Changes to a helical minibinder against a tail fiber assembly protein

Target, the tail fiber assembly protein: MYFYSSKENQFYPYELKKDYINAGSWPDDGIDVNDDVYSEFVSNIPPKGKVRIAGDDGLPAWGDIPPPTQEERTRQAEAEKQQLMFRAREKIAPLQDAVDLEIATEAERLALNEWRKYRVMLNRIDCTMALDIKWPKQPKIK

Starting binder, 92 residues: GSSSSSSRLYRRAVELFEDLQEWFNAFHSSSKGGKRYARAEKLIERFDAIAAAVEAADDDDEDDRSILENLKQQFAQARALFRVLRRWLESQ

Predicted starting complex, target first:
Amino acid sequence: MYFYSSKENQFYPYELKKDYINAGSWPDDGIDVNDDVYSEFVSNIPPKGKVRIAGDDGLPAWGDIPPPTQEERTRQAEAEKQQLMFRAREKIAPLQDAVDLEIATEAERLALNEWRKYRVMLNRIDCTMALDIKWPKQPKIK
Amino acid sequence: GSSSSSSRLYRRAVELFEDLQEWFNAFHSSSKGGKRYARAEKLIERFDAIAAAVEAADDDDEDDRSILENLKQQFAQARALFRVLRRWLESQ
Repeated sequence: MYFYSSKENQFYPYELKKDYINAGSWPDDGIDVNDDVYSEFVSNIPPKGKVRIAGDDGLPAWGDIPPPTQEERTRQAEAEKQQLMFRAREKIAPLQDAVDLEIATEAERLALNEWRKYRVMLNRIDCTMALDIKWPKQPKIK
Repeated sequence: GSSSSSSRLYRRAVELFEDLQEWFNAFHSSSKGGKRYARAEKLIERFDAIAAAVEAADDDDEDDRSILENLKQQFAQARALFRVLRRWLESQ
């Protein structure tokens, strides 16, 4: 037996009511729900593309997953940019060495140029423009 | 991959909350010994590990985002009890 608070969108086991009260966290409002409701919305893997929300009747319901916030989008973009910059650095370093040592093949010179162009475009990406980010295409040159 | 990784993470979180509930129930039944302290430390480690895994998780897939959003709600549900658990550990 659980106490479901629609305001908190959370389930509180009655067996631990005293512990939640002691923590100052037992909600002021809610509805009693049985173990089958708890299993559907908590214990079981959520349905694809759904997130638990508070229903209009004060009971849990499945809603569509919300879009990412602007902050989340910026963090995701920053992580992607960092990963791509690291990969570009790894590709460039041995090619640059070959050029510096004057042993680069023509294919290596061309590859270096393409990867450096990619890195320049990548570095210019403004991650705060998450909806308008146009990621440069990685070179297929080895 | 990715659906299997996110689903596994979700199941670990459900299991953690169940084990946390059992720890509190055993606490009230006057169960004694150093194993209670060690179990509390383990629960904290598991909570922190799962929280870190959620933050590091790749959410470029709608199904993974769905599971990760439900995980965040799962952690909000448990957070108050983990504060009590941490205070108890500090008092030992």

The site combined a helical patch of the target around D19, Y20 and A23, a helix and loop running from V42 to G49, strands bearing Q10 to P13 and K50 to R52, and a proline-rich loop from I65 to P68. The binder met it mainly with helices 1 and 3. Helix 1 ran from binder Y10, against target I45 and P46, to binder H28, against target D19. Helix 3 began beside the proline-rich loop, crossed the strands and reached target Y20 and A23. All structures and outcomes here were computed, with effects judged from interface scores rather than measured in experiments.

Every change was made in the binder, on the best design so far, called the reference.

Trial 1. Q21→H left predicted binding about the same. Histidine at this helix 1 position lay against target P13 and L16, as glutamine had. Binder F17 lost touch with target P13, and binder Q77 gave up its packing against target F11 and a hydrogen bond to target Y20, at no evident net cost. The starting design remained the reference.

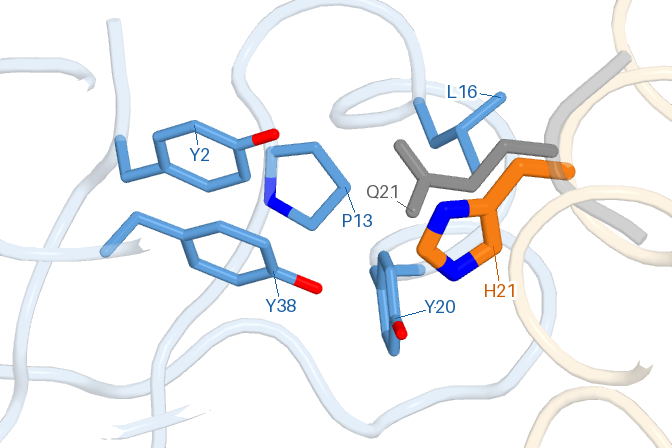
Q21→H beside target P13, L16 and Y20, with the old side chain gray, the new one orange and target residues blue. Throughout, dashed lines are the polar contacts of just the one model drawn; the discussion ignores those that don't recur across predictions.

Trial 2. E69→F, in helix 3, scored level with the reference and was not kept. The glutamate had rested on target I65, close to the like charge of target E72. Phenylalanine removed that pairing and met target V51 and P66, while binder Q73 gained a hydrogen bond to target N9. These seemingly favorable contacts brought no advantage.

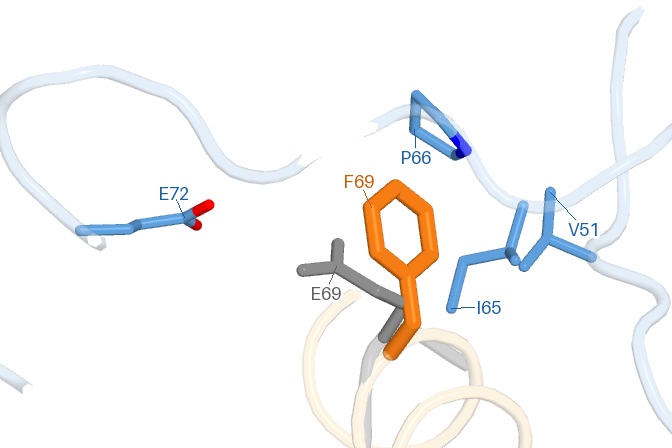
E69→F among target V51, I65, P66 and E72.

Trial 3. Y10→S + R11→K + E69→R made the design far less likely to bind, by the model. The binder could not be placed reliably, so no new contacts could be read. Binder Y10 had hydrogen-bonded to the backbone of target V42 and covered target I45 and P46. Serine is probably too short for either job, but the three changes were not separated.

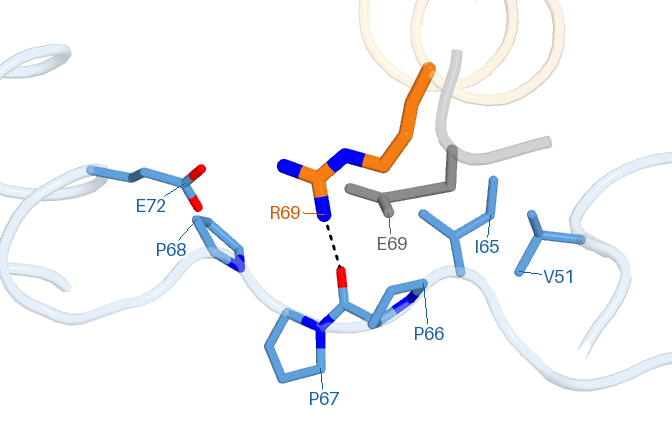
E69→R near target V51, I65, P66 and E72.

Trial 4. With N70→T, predicted binding was much weaker. The asparagine, in helix 3, had sat against target P46 and V51 and hydrogen-bonded to the backbone of target K50 and R52. Threonine retained the P46 and K50 contacts but lost the others. An amide can both donate and accept hydrogen bonds along a strand, and the shorter, branched threonine apparently could not span the same groups. A new salt bridge from binder D63 to target K48 did not compensate.

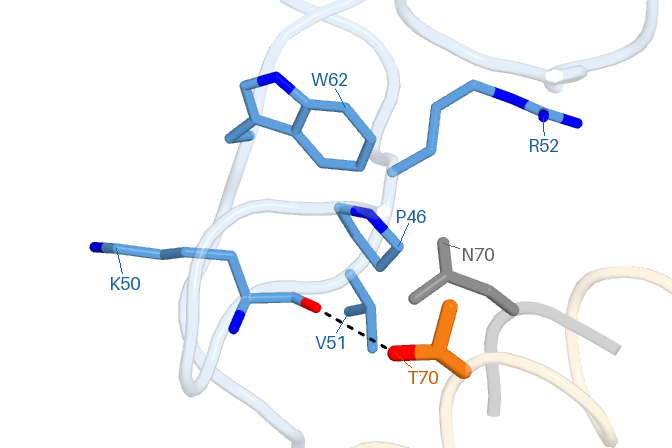
N70→T beside target P46, K50, V51 and R52.

Trial 5. N70→D + L81→M + V84→H was far inferior by the score, and no dependable complex emerged. Aspartate has the shape of asparagine but cannot donate a side-chain hydrogen bond, and it would put a charge against the target backbone. That is a plausible cause, although disturbing binder L81 (on target D19 and Y20) or binder V84 (on target A23) may have contributed.

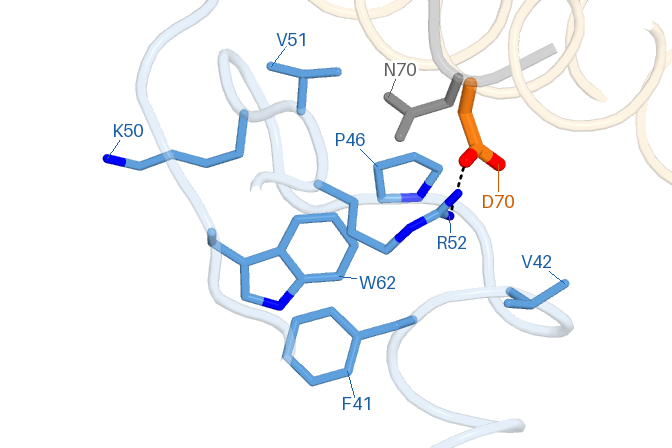
N70→D with target V42, P46, K50, V51 and R52.

Trial 6. R11→K made no appreciable difference to predicted binding and was not carried forward. Lysine leaned on target I45 as arginine had, both offering a long aliphatic stem. This suggests that the loss in trial 3 involved one or both of the other changes.

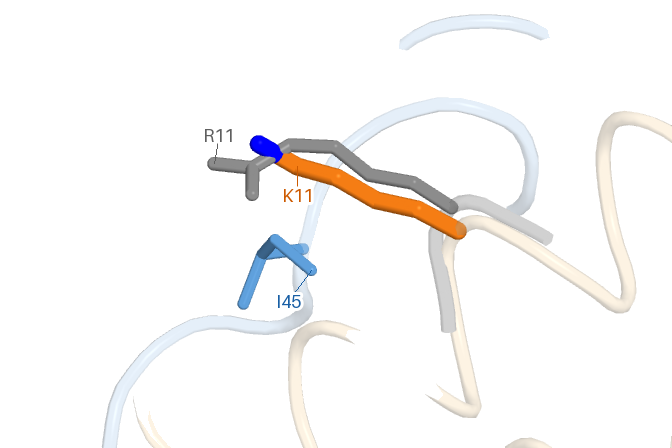
R11→K next to target I45.

Trial 7. F24→Y weakened predicted binding. The phenylalanine in helix 1 had lain against target D19; tyrosine kept that contact and also reached target L16. The contacts do not explain the loss, though the added hydroxyl found no hydrogen-bond partner on the target.

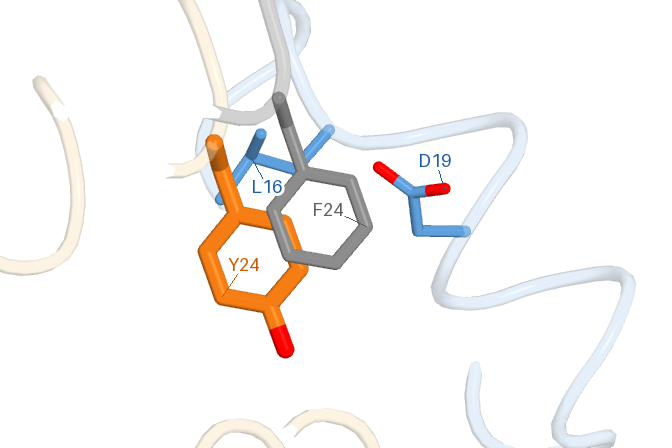
F24→Y beside target L16 and D19.

Trial 8. F24→L was inferior to the reference by the score. Leucine left target D19 for P13, E15 and L16, and the binder shifted. Binder Y10 moved its hydrogen bond from the backbone of target V42 to that of N44, and binder F17 and Q21 came away from target P13. With trial 7, this suggests that the position suits an unsubstituted aromatic ring.

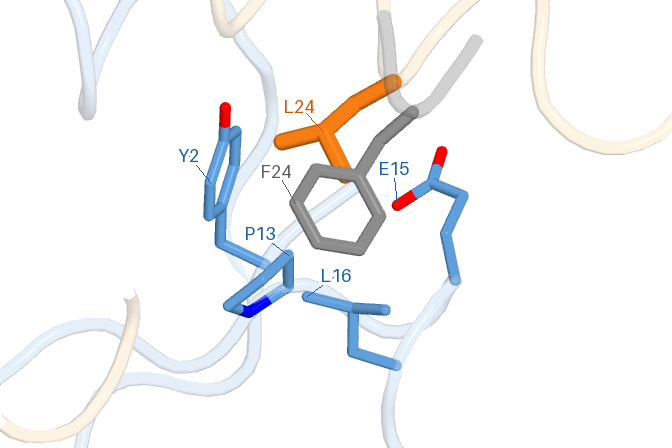
F24→L near target P13, E15 and L16, with the old binder laid onto the new pose.

Trial 9. Q74→N gave stronger predicted binding. The glutamine in helix 3 had only grazed target V42, whereas asparagine hydrogen-bonded to target R52, whose backbone binder N70 already held. Binder I67 also settled against target P46, while binder F17 left target P13. The shorter side chain probably placed its amide better for extending the polar network along the strand. This design became the reference.

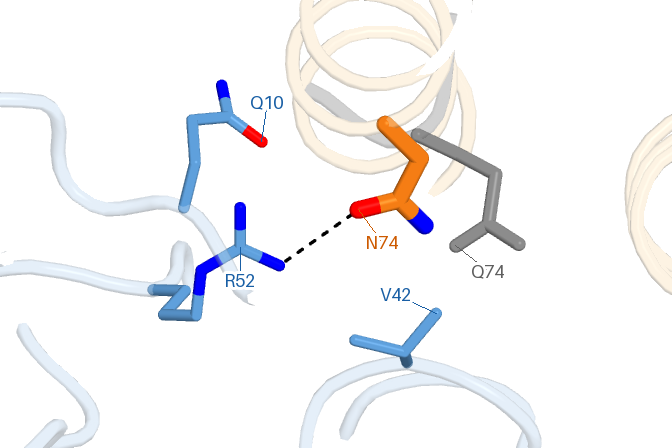
Q74→N with target Q10, V42 and R52.

Trial 10. N25→V + S66→Q + E69→I left the design about as likely to bind, by the model. Binder V25 touched target E15 without the former hydrogen bond. Binder Q66 kept serine's bond to the backbone of target K50 and added one to that of P47, and binder I69 kept target V51 while trading target I65 for P66. Gains and losses may have cancelled, and the reference stood.

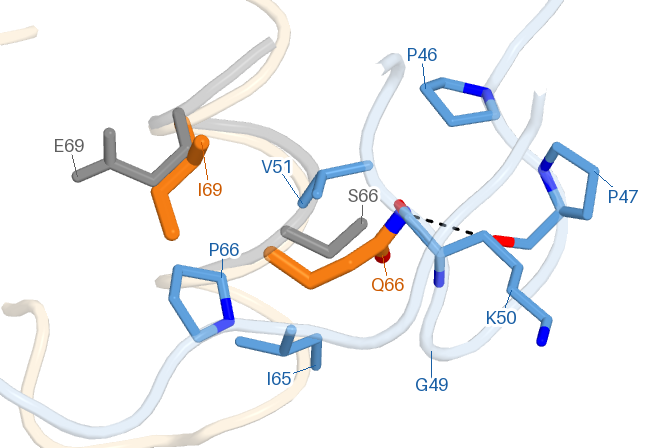
S66→Q + E69→I among target P47, K50, V51, I65 and P66.

Trial 11. After D59→E, predicted binding was essentially unchanged. This binder loop residue had scarcely reached target Q76; as glutamate it hydrogen-bonded to Q76 through its own backbone, while binder E69 lost contact with target I65. The longer side chain itself found no partner, and the change was dropped.

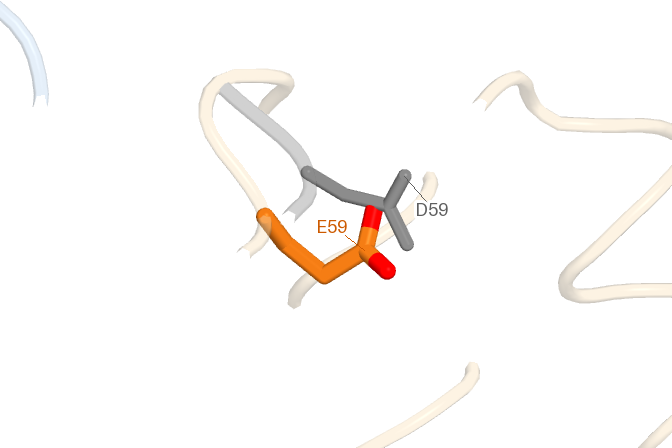
D59→E, with no target residue close enough to be drawn.

Trial 12. K35→E + D59→E + A80→I made binding less likely, by the model. Binder position 35, in helix 2, had no lasting target contact with either charge. Binder E59 only skimmed target Q76, and binder I80 brushed target Y20 and S25 where alanine had brushed A23 and S25. In helix 1, Q21 lost target L16 and F24 lost target D19, which may account for the decline, but no single change could be blamed.

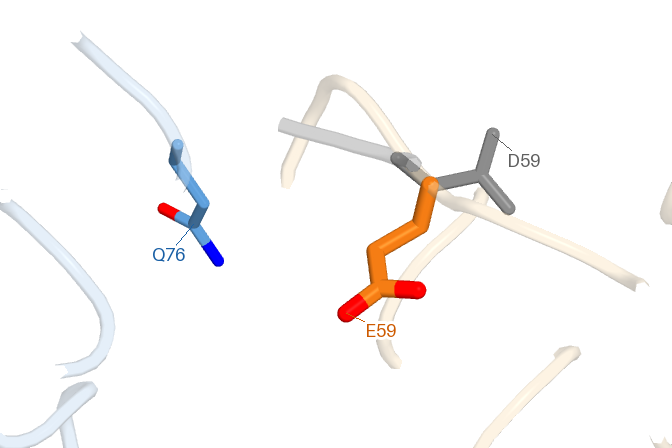
D59→E near target Q76.

Trial 13. R65→E + E69→V + R87→K was on a par with the reference by the score and was not adopted. Binder R65 had hydrogen-bonded to the backbone of target P66 and lain along target P67 and P68; glutamate touched target I65 instead. Binder V69 retained only target V51, and binder K87 lost a marginal contact with target A23. Tolerance of a charge reversal suggests that the proline-rich loop made few specific demands.

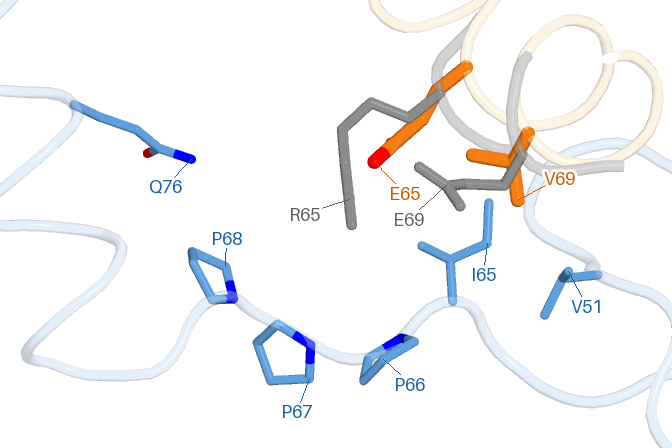
R65→E + E69→V beside target V51, I65, P66, P67 and P68.

Trial 14. N70→S sharply weakened predicted binding. Serine still touched target P46 but lost target V51 and the bonds to the K50 and R52 backbone. The binder shifted, and its Y10 exchanged target V42 for N44. As with threonine, a short hydroxyl side chain seemed unable to replace the amide.

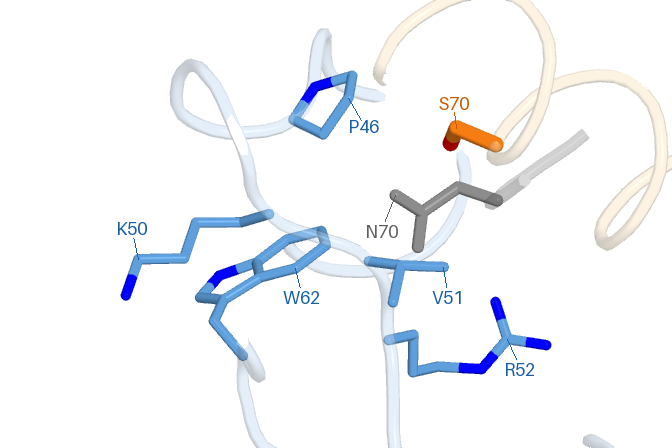
N70→S with target P46, K50, V51 and R52.

Trial 15. Q21→H + E62→Q + A80→I was superior by the score. Binder I80 now rested against target Y20 and S25, offering the aromatic ring more nonpolar surface than alanine could. Binder H21 kept target L16, while binder Q62 left target I65 and only grazed G49. Binder Q73 gained a hydrogen bond to target N9 and binder Q77 closed on target Y20, though binder V84 lost target A23. Since Q21→H had been neutral alone and A80→I had belonged to a weaker combination, the gain cannot be assigned to one change. All three entered the reference.

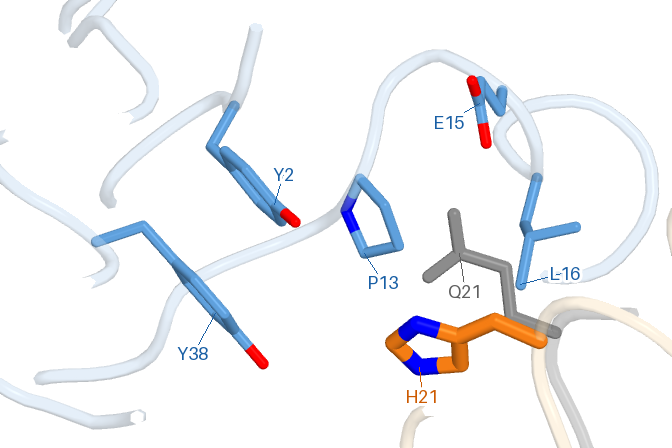
Q21→H near target P13, E15 and L16.

Trial 16. D59→E, made on the new reference, neither strengthened nor weakened predicted binding appreciably. Aspartate had just reached target Q76, and glutamate held no consistent contact. As in trial 11, the position appeared peripheral, and aspartate stayed.

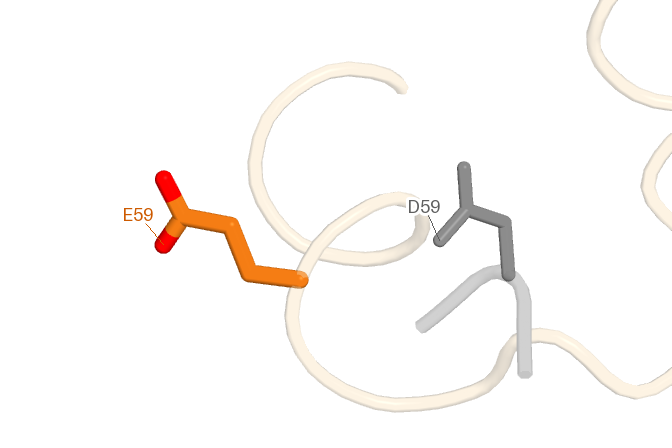
D59→E, with the old binder laid onto the new pose and no target residue near enough to be drawn.

Trial 17. Y10→G + E69→W + N70→E left the design much less likely to bind, by the model, which found no trustworthy placement for it. Glycine removed the ring that had covered target V42, I45 and P46, and may have destabilized helix 1. Glutamate replaced the strand-binding amide with a longer, charged group, and tryptophan added bulk where binder E69 had met target V51 and I65. Earlier trials make N70→E a likely cause, without clearing the others.

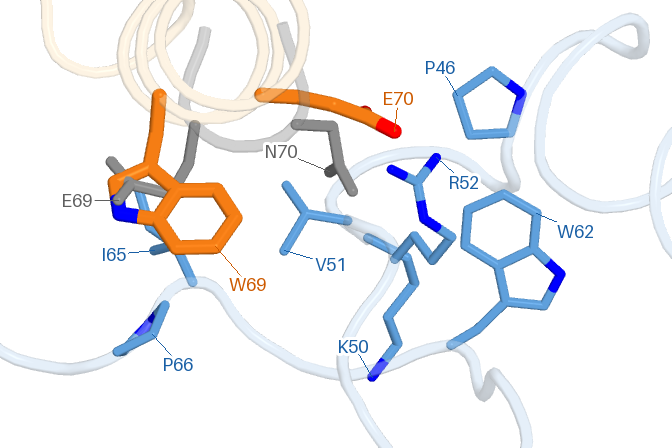
N70→E + E69→W among target P46, K50, V51, R52 and I65.

The best design was that of trial 15, which carried Q21→H + E62→Q + Q74→N + A80→I. Its predicted binding was much stronger than that of the start, and its interface was modelled with confidence.

Final binder: GSSSSSSRLYRRAVELFEDLHEWFNAFHSSSKGGKRYARAEKLIERFDAIAAAVEAADDDDQDDRSILENLKQNFAQARILFRVLRRWLESQ

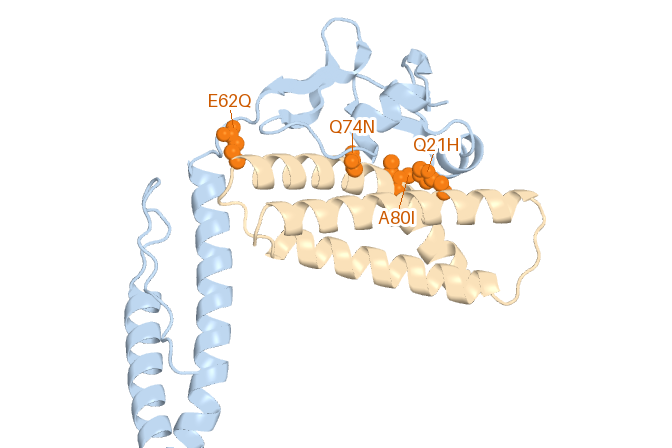
The whole final complex, with the target pale blue, the binder pale orange and the side chains that differ from the start as orange spheres.

The predictions favored a row of neutral amides on binder helix 3, facing the target's strands. The clearest preference was for binder N70, bonded to the backbone of target K50 and R52: threonine and serine were each very costly, as were combinations containing aspartate or glutamate there. At binder position 74, asparagine engaged target R52 and outperformed glutamine. Binder Q73 and Q77 continued the network to target N9, F11 and Y20, although neither was varied.

Around that row, the model favored phenylalanine over tyrosine or leucine at binder position 24, beside target L16 and D19. Binder Y10 seems worth keeping over target V42, I45 and P46, though it was replaced only in combinations. Nonpolar binder I80 and L81 covered target Y20, with isoleucine supported only alongside binder H21 and Q62. Binder positions 11, 59, 65 and 69 accepted some substitutions without benefit, so extra contacts there offered little. Above all, the predictions argued against shortening or charging the side chain at binder position 70.